# Changing a nanobody against an anti-sigma F factor antagonist

The target is the anti-sigma F factor antagonist from a Syntrophomonadaceae bacterium.

Target sequence: MHVEIEAIRDTLMARIKGEIDLATADELREIIDGRLKNKGYKAVILELSGVSFIDSSGLGFILGRYKKIKGQGGMMYIVGARPSVSRLLEVSGITKLIPVYASEHEVIQR

Starting nanobody, numbered sequentially: QVQLVETGGGLVQPGGSLRLSCTASGFSVSDYWMTWYRQAPGKQRELVAVIDDEDGSANYTDSVRGRFTISRDNTKNMVYLQMNSLKPEDTAVYYCNVIGRDSWGQGTQVTVSS

A model of the two together, with the target as the first chain:
């Protein structure tokens, strides 16, 4: 599991590679929360094109970051989810709470 | 063995209220984001509400926001859905689940009819 964090003005981009599950969710949580604490971000983008698998713990990680950025008055976006992950987000109903796009270009070009 | 049992459904008039209960066993409801879904006749199952695994913060789909309240009792290992101002469109089988889990209980039928 790898994560690359990039700040673009008031947007935090998290590019995640590998699996988001019970074994990895705590580390991902700490990394992203540490960055959110340091700045007043208005948006978090989870870039998931490198993510092969998400379980219930991984969905909780996503929802927890959604809660945190919303608590700061910001928004969360998911971009680049593979078909299997996109289907899971749809079936779980997360797509009704968090916007999902094919690429970051649909979000950052604002 | 994870098991979720939904109760509290029934027949109610428009504008009425119901409280659904979800009894969990085999895990602690405090460890996961807990959810309510519903499935109306001829429709796909849809998310209604989520409650977090920490302080009980909740979120709702637009169709129920302001009318429904999800809550949890960690001591009893239960999750609830308080449904107020019920509409005929809320008629469905309601299911409780752990976020992302693809195994379902029998649900509890809610029928809103005049």
């Amino acid at each position: 599991m790898h994560v690359e964090i990039e700040a673009i003005r008031d947007t935090l981009m998290a590019r995640i590679k590998g699996e988001i599950d019970l074994a990895t969710a705590d580390e991902l949580r700490e990394i992203i929360d540490g960055r959110l604490k340091n700045k007043g971000y208005k948006a978090v983008i989870l870039e998931l094109s490198g993510v092969s698998f998400i379980d219930s713990s991984g969905l909780g990680f996503i929802l927890g970051r959604y809660k945190k950025i919303k608590g700061q008055g910001g928004m969360m976006y998911i971009v680049g989810a593979r078909p299997s992950v996109s289907r899971l987000l749809e079936v779980s109903g997360i797509t009704k709470l968090i916007p999902v796009y094919a690429s970051e270009h649909e979000v950052i070009q604002r | 063995q994870v098991q979720l049992v939904e109760t509290g459904g029934g027949l109610v008039q428009p504008g009425g209220s119901l409280r659904l209960s979800c009894t969990a066993s085999g895990f602690s409801v405090s460890d996961y984001w807990m959810t309510w879904y519903r499935q109306a006749p001829g429709k796909q199952r849809e998310l209604v509400a989520v409650i977090d695994d920490e302080d009980g913060s909740a979120n709702y789909t637009d169709s129920v926001r302001g009318r429904f309240t999800i809550s949890r009792d960690n001591t009893k290992n239960m999750v609830y859905l308080q449904m107020n101002s019920l509409k005929p469109e809320d008629t469905a089988v309601y299911y409780c689940n752990v976020i992302g889990r693809d195994s379902w209980g029998q649900g509890t039928q809610v029928t809103v009819s005049s």

All structures and outcomes here are computed predictions rather than measurements.

## 1. G100I

The predicted interaction with the target suffers with G100I. Gly100, in the binder's CDR3 loop, only grazes the target's Ser56, Leu59, Leu88 and Ser92. With isoleucine there, the complex cannot be modelled reliably. Glycine may be needed for its small size or its backbone freedom. The starting design remains the current lead.

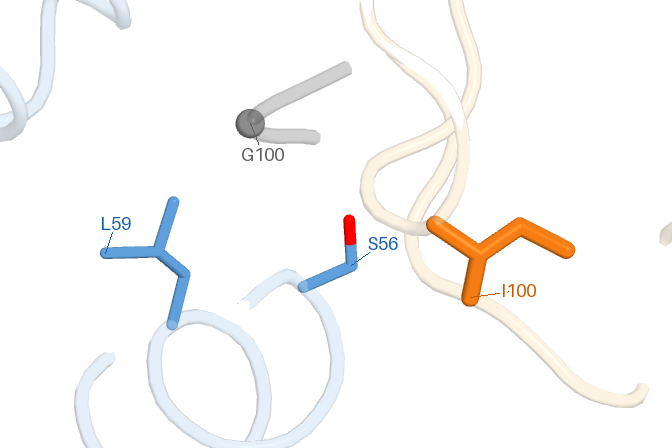
G100I laid onto the earlier design's pose near Ser56 and Leu59, with the old side chain gray, the new one orange and target residues blue. Here and below, any dashes link polar atoms that lie close in one sampled model; only those that persist from model to model count as bonds in the text.

## 2. D102T

D102T is predicted to leave binding about the same. Neither aspartate nor threonine at this CDR3 position holds a lasting contact with the target, so the charge seems to matter little. The change is not kept.

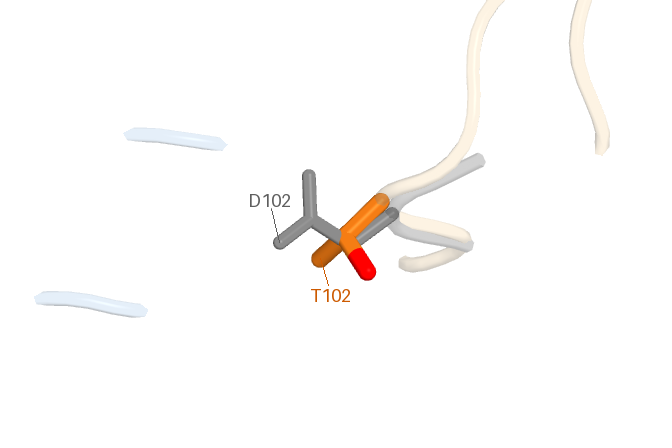
D102T, with no target residue close enough to draw.

## 3. G100S

The G100S variant is one to drop, with weaker predicted binding. Serine is small and polar, yet glycine's light contacts again give way to an uncertain pose. Even a short side chain may be too much here.

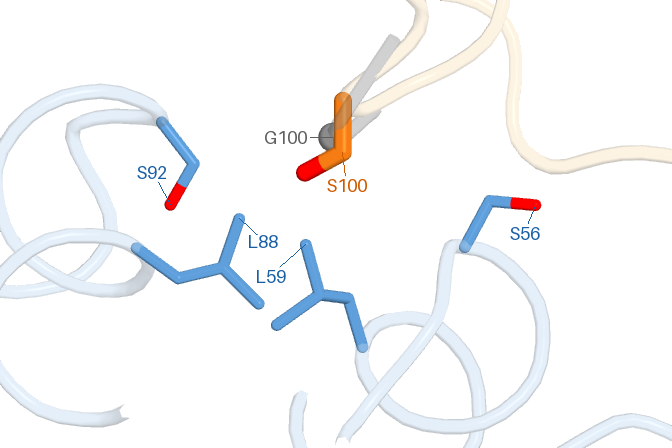
G100S with the target's Ser56, Leu59, Leu88 and Ser92.

## 4. G100N and R101S

With G100N and R101S, engagement with the target likely fades. The binder's Arg101 only brushes the target's Ser56 beforehand, and the variant has no dependable pose. Losing glycine is a plausible cause, but this pair cannot separate the two changes. Neither is kept.

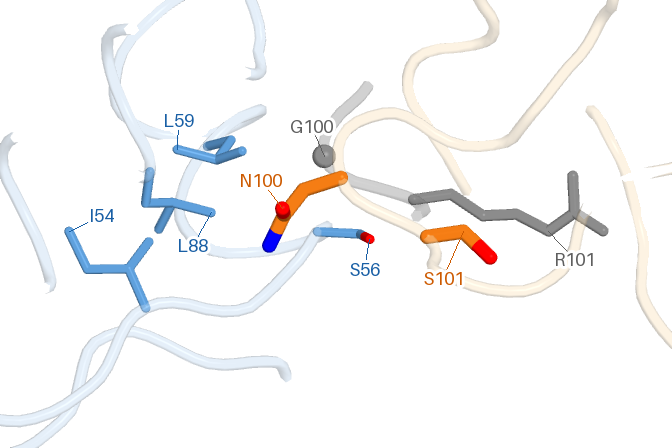
G100N and R101S with the target's Ile54, Ser56, Leu59 and Leu88.

## 5. I99L and G100I

The binder bearing I99L and G100I is predicted to underperform the current lead. Ile99 in CDR3 packs against the target's helical Leu59 and Leu63, and its backbone hydrogen-bonds to Ser56. Leucine preserves the hydrophobic character, but no convincing pose emerges. G100I fares worse even alone, so leucine's own effect is unknown.

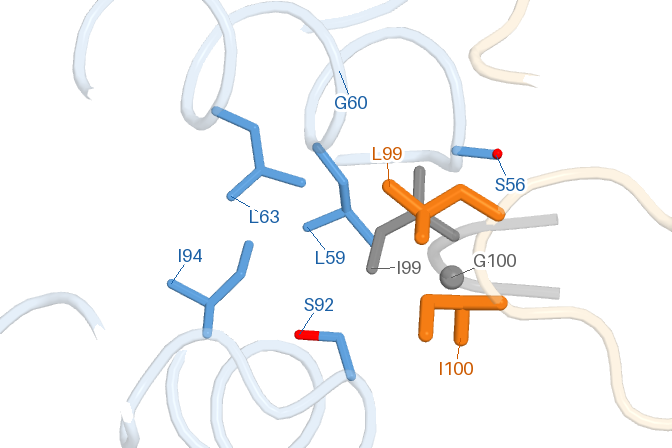
I99L and G100I with the target's Ser56, Leu59, Gly60, Leu63, Ser92 and Ile94.

## 6. G100T

The modelled interaction suffers with G100T. Threonine branches close to the backbone, restricting a loop that glycine leaves flexible. The pose is again unresolved, and Gly100 stays.

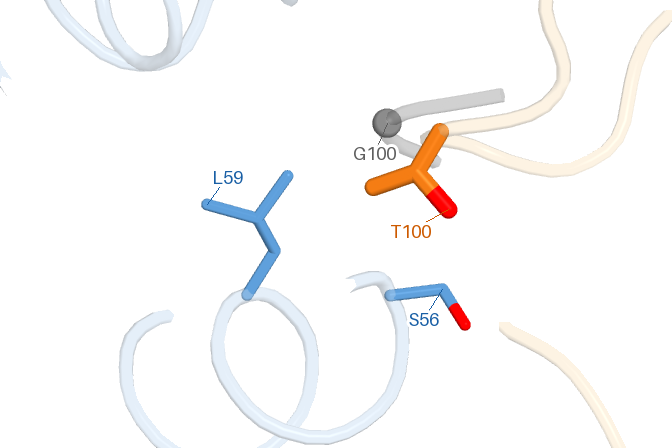
G100T beside the target's Ser56 and Leu59.

## 7. V98D

V98D is predicted to leave binding essentially unchanged. Val98 in CDR3 makes only glancing contact with the target's Ser56, whereas aspartate forms a hydrogen bond to it. The cost of taking a charged group out of water may cancel that gain. Valine stays.

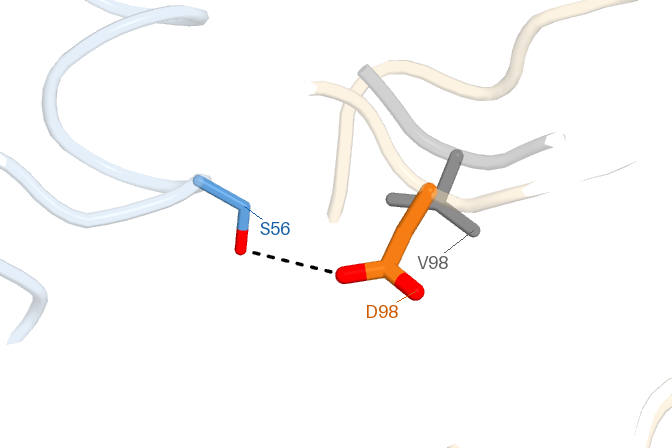
V98D beside the target's Ser56.

## 8. G100L

The G100L variant is set aside, as it is expected to bind less well. Leucine might seem a natural partner for the target's Leu59 and Leu88, but the binder cannot be placed with confidence. Polar and hydrophobic replacements fare alike, which points to space or backbone shape as the constraint.

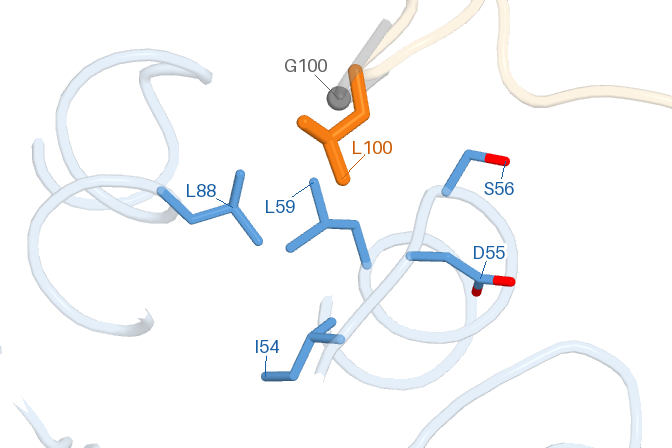
G100L with the target's Ile54, Asp55, Ser56, Leu59 and Leu88.

## 9. S57E

With S57E, engagement with the target likely intensifies. Ser57 in the binder's CDR2 rests against the target's Lys67. Glutamate keeps that packing and adds a salt bridge to the lysine, which already pairs with the binder's Asp52 and Asp55. The added attraction presumably outweighs a contact lost between the binder's Trp33 and the target's Gly64. This design becomes the current lead.

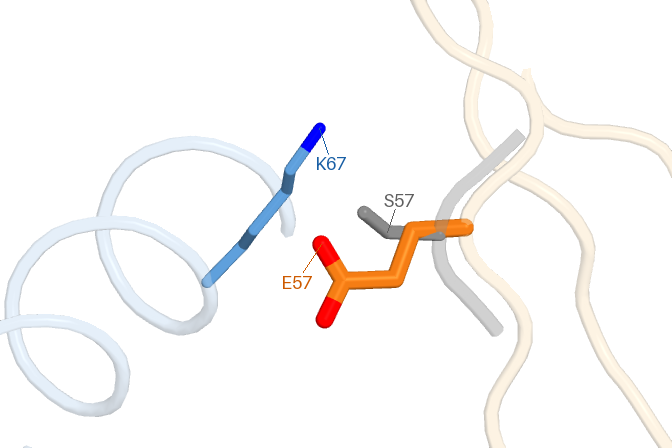
S57E beside the target's Lys67.

## 10. W33Y

The binder bearing W33Y is predicted to fall short of the current lead. Trp33 in CDR1 lies against the target's Gly60 and Leu63. A glycine leaves a flat patch on a helix, which a broad indole ring can cover. Tyrosine's smaller ring may cover it poorly, and the variant yields no trustworthy pose.

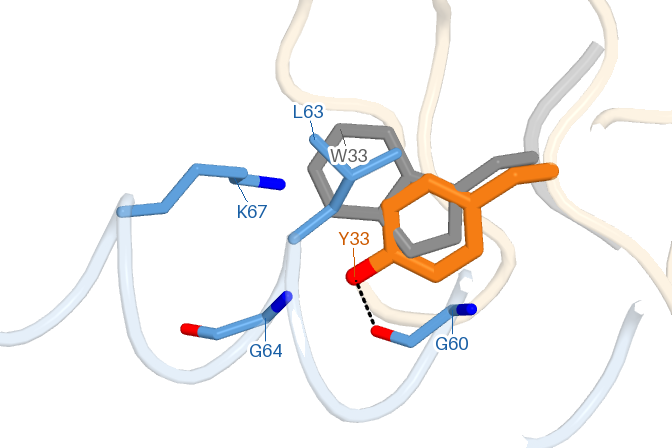
W33Y with the target's Gly60, Leu63, Gly64 and Lys67.

## 11. R101S

The predicted interaction suffers with R101S alone. Arginine and serine both make only marginal contact with the target's Ser56, and the binder's Tyr32 even gains packing against it. The contacts do not explain the decline. Arg101 stays.

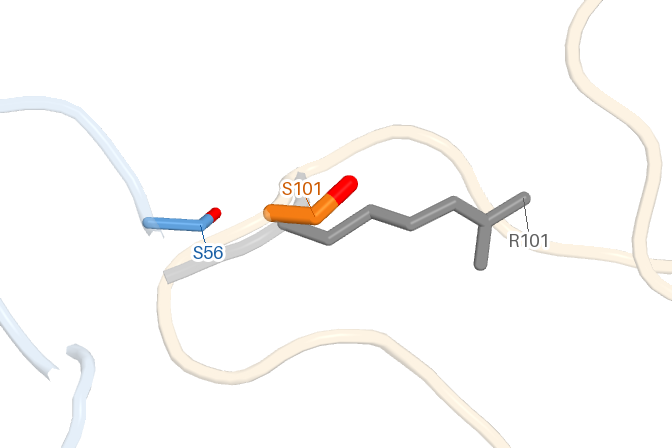
R101S beside the target's Ser56.

## 12. Y32W

Y32W is predicted to strengthen binding. Tyr32 in CDR1 skims the target's Ser56 and Ser57, while tryptophan packs against Ser56, probably because its larger ring reaches further. The gain comes despite the binder's Arg65 moving near the target's Lys70, a pairing of like charges. The current lead now carries S57E and Y32W.

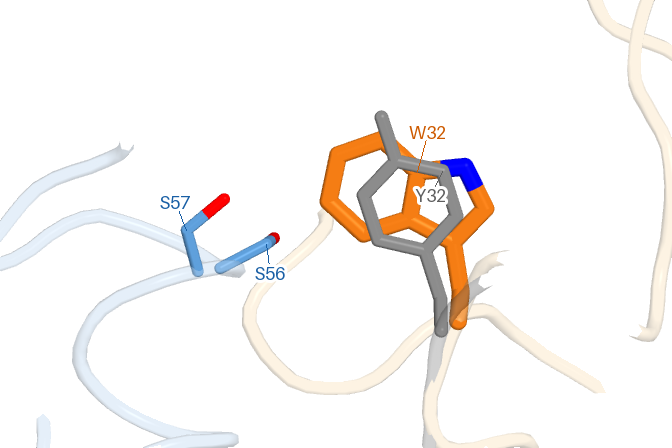
Y32W with the target's Ser56 and Ser57.

## 13. W33Y

The W33Y variant, now made with Trp32 alongside, is dropped for much weaker predicted binding. Trp33's packing on the target's Gly60 and Leu63 again gives way to an uncertain pose. The neighbouring tryptophan apparently cannot stand in for it.

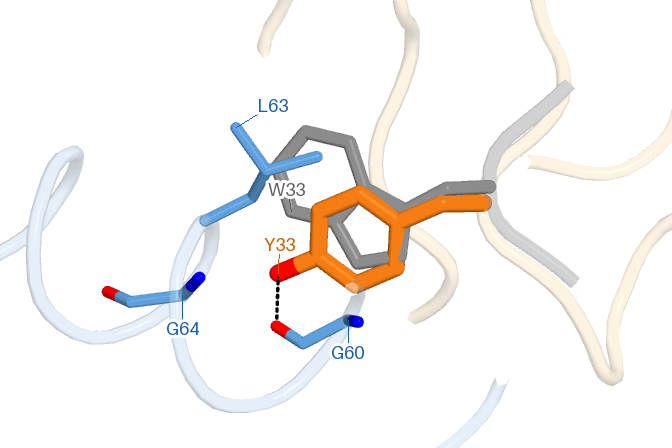
W33Y with the target's Gly60, Leu63 and Gly64.

## 14. I99F and G100W

With I99F and G100W, engagement likely fades sharply. Two large rings replace Ile99, which fits against the target's Leu59 and Leu63, and Gly100, which just reaches Ser56 and Leu59. No reliable pose results. Crowding is a reasonable guess, though the blame cannot be divided. Neither change is kept.

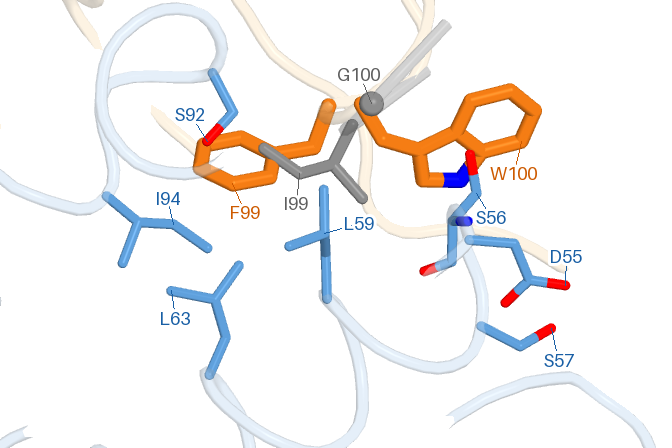
I99F and G100W laid onto the earlier design's pose, with the target's Asp55, Ser56, Ser57, Leu59, Leu63, Ser92 and Ile94.

## 15. W32Q

The binder bearing W32Q is predicted to trail the current lead. Glutamine gives up tryptophan's packing on the target's Ser56 and makes no stable contact in its place. The binder's Arg65 also leaves the target's Lys70, but any relief seems too small to compensate. Trp32 stays.

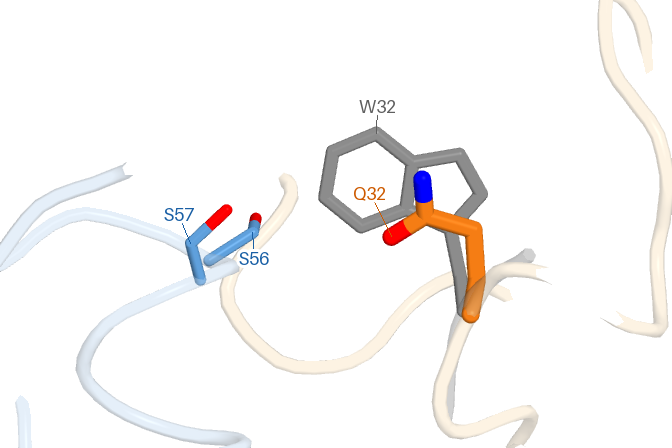
W32Q with the target's Ser56 and Ser57.

## 16. S28T and N59T

The predicted interaction benefits from S28T and N59T together. Position 28 in CDR1 makes no consistent target contact either way. In CDR2, Asn59 only brushes the target's Tyr66, Lys70 and Leu97, whereas threonine packs against Leu97, plausibly through its methyl group. That makes N59T the likelier contributor, but neither change is tested alone. Both are kept.

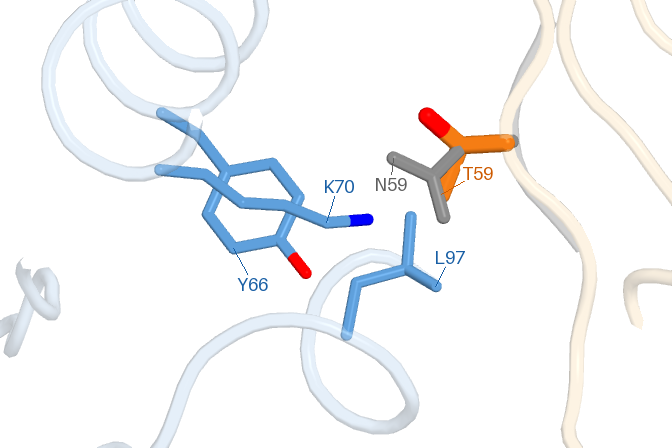
N59T with the target's Tyr66, Lys70 and Leu97.

## The resulting design

The best design overall carries S28T, Y32W, S57E and N59T. It is predicted to bind far better than the start, with moderate confidence in the modelled interface.

Final sequence: QVQLVETGGGLVQPGGSLRLSCTASGFTVSDWWMTWYRQAPGKQRELVAVIDDEDGEATYTDSVRGRFTISRDNTKNMVYLQMNSLKPEDTAVYYCNVIGRDSWGQGTQVTVSS

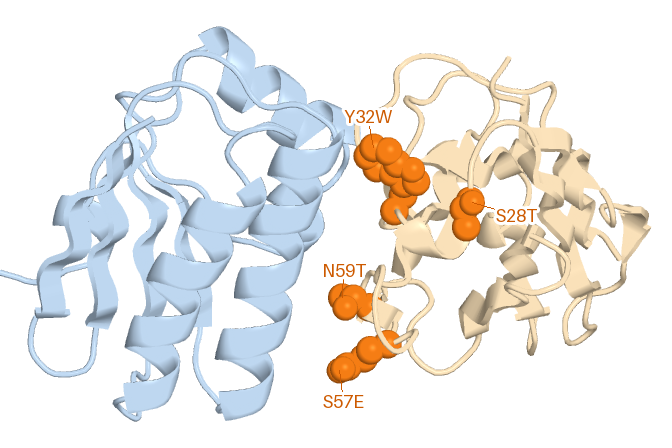
The whole final complex, with the target pale blue, the binder pale orange and side chains that differ from the start as orange spheres.

## What this target wants from a binder

Along the target's helix from Ser56 to Lys67, the predictions favor broad rings and hydrophobic packing. The binder's Trp32 rests on Ser56, and Trp33 covers Gly60, Leu63, Gly64 and Lys67 while hydrogen-bonding to the Gly60 backbone. Ile99 packs against Leu59 and Leu63, with a backbone hydrogen bond to Ser56.

Around the target's Lys67, they favor acidic side chains: the binder's Asp52, Glu54, Asp55 and Glu57 all form salt bridges to it in the final model.

A second patch appears to suit uncharged side chains. The binder's Thr59 and framework Leu47 meet the target's Leu97, and Leu47 also contacts Gly93. Framework Tyr37 packs on the target's Ser92 and hydrogen-bonds to its backbone. Tyr37 and Leu47 are never varied, so their roles rest on the models alone.

The predictions argue against replacing the binder's Gly100, shrinking either Trp32 or Trp33, or trading Arg101 for serine. They show no advantage in aspartate at position 98 or threonine at 102.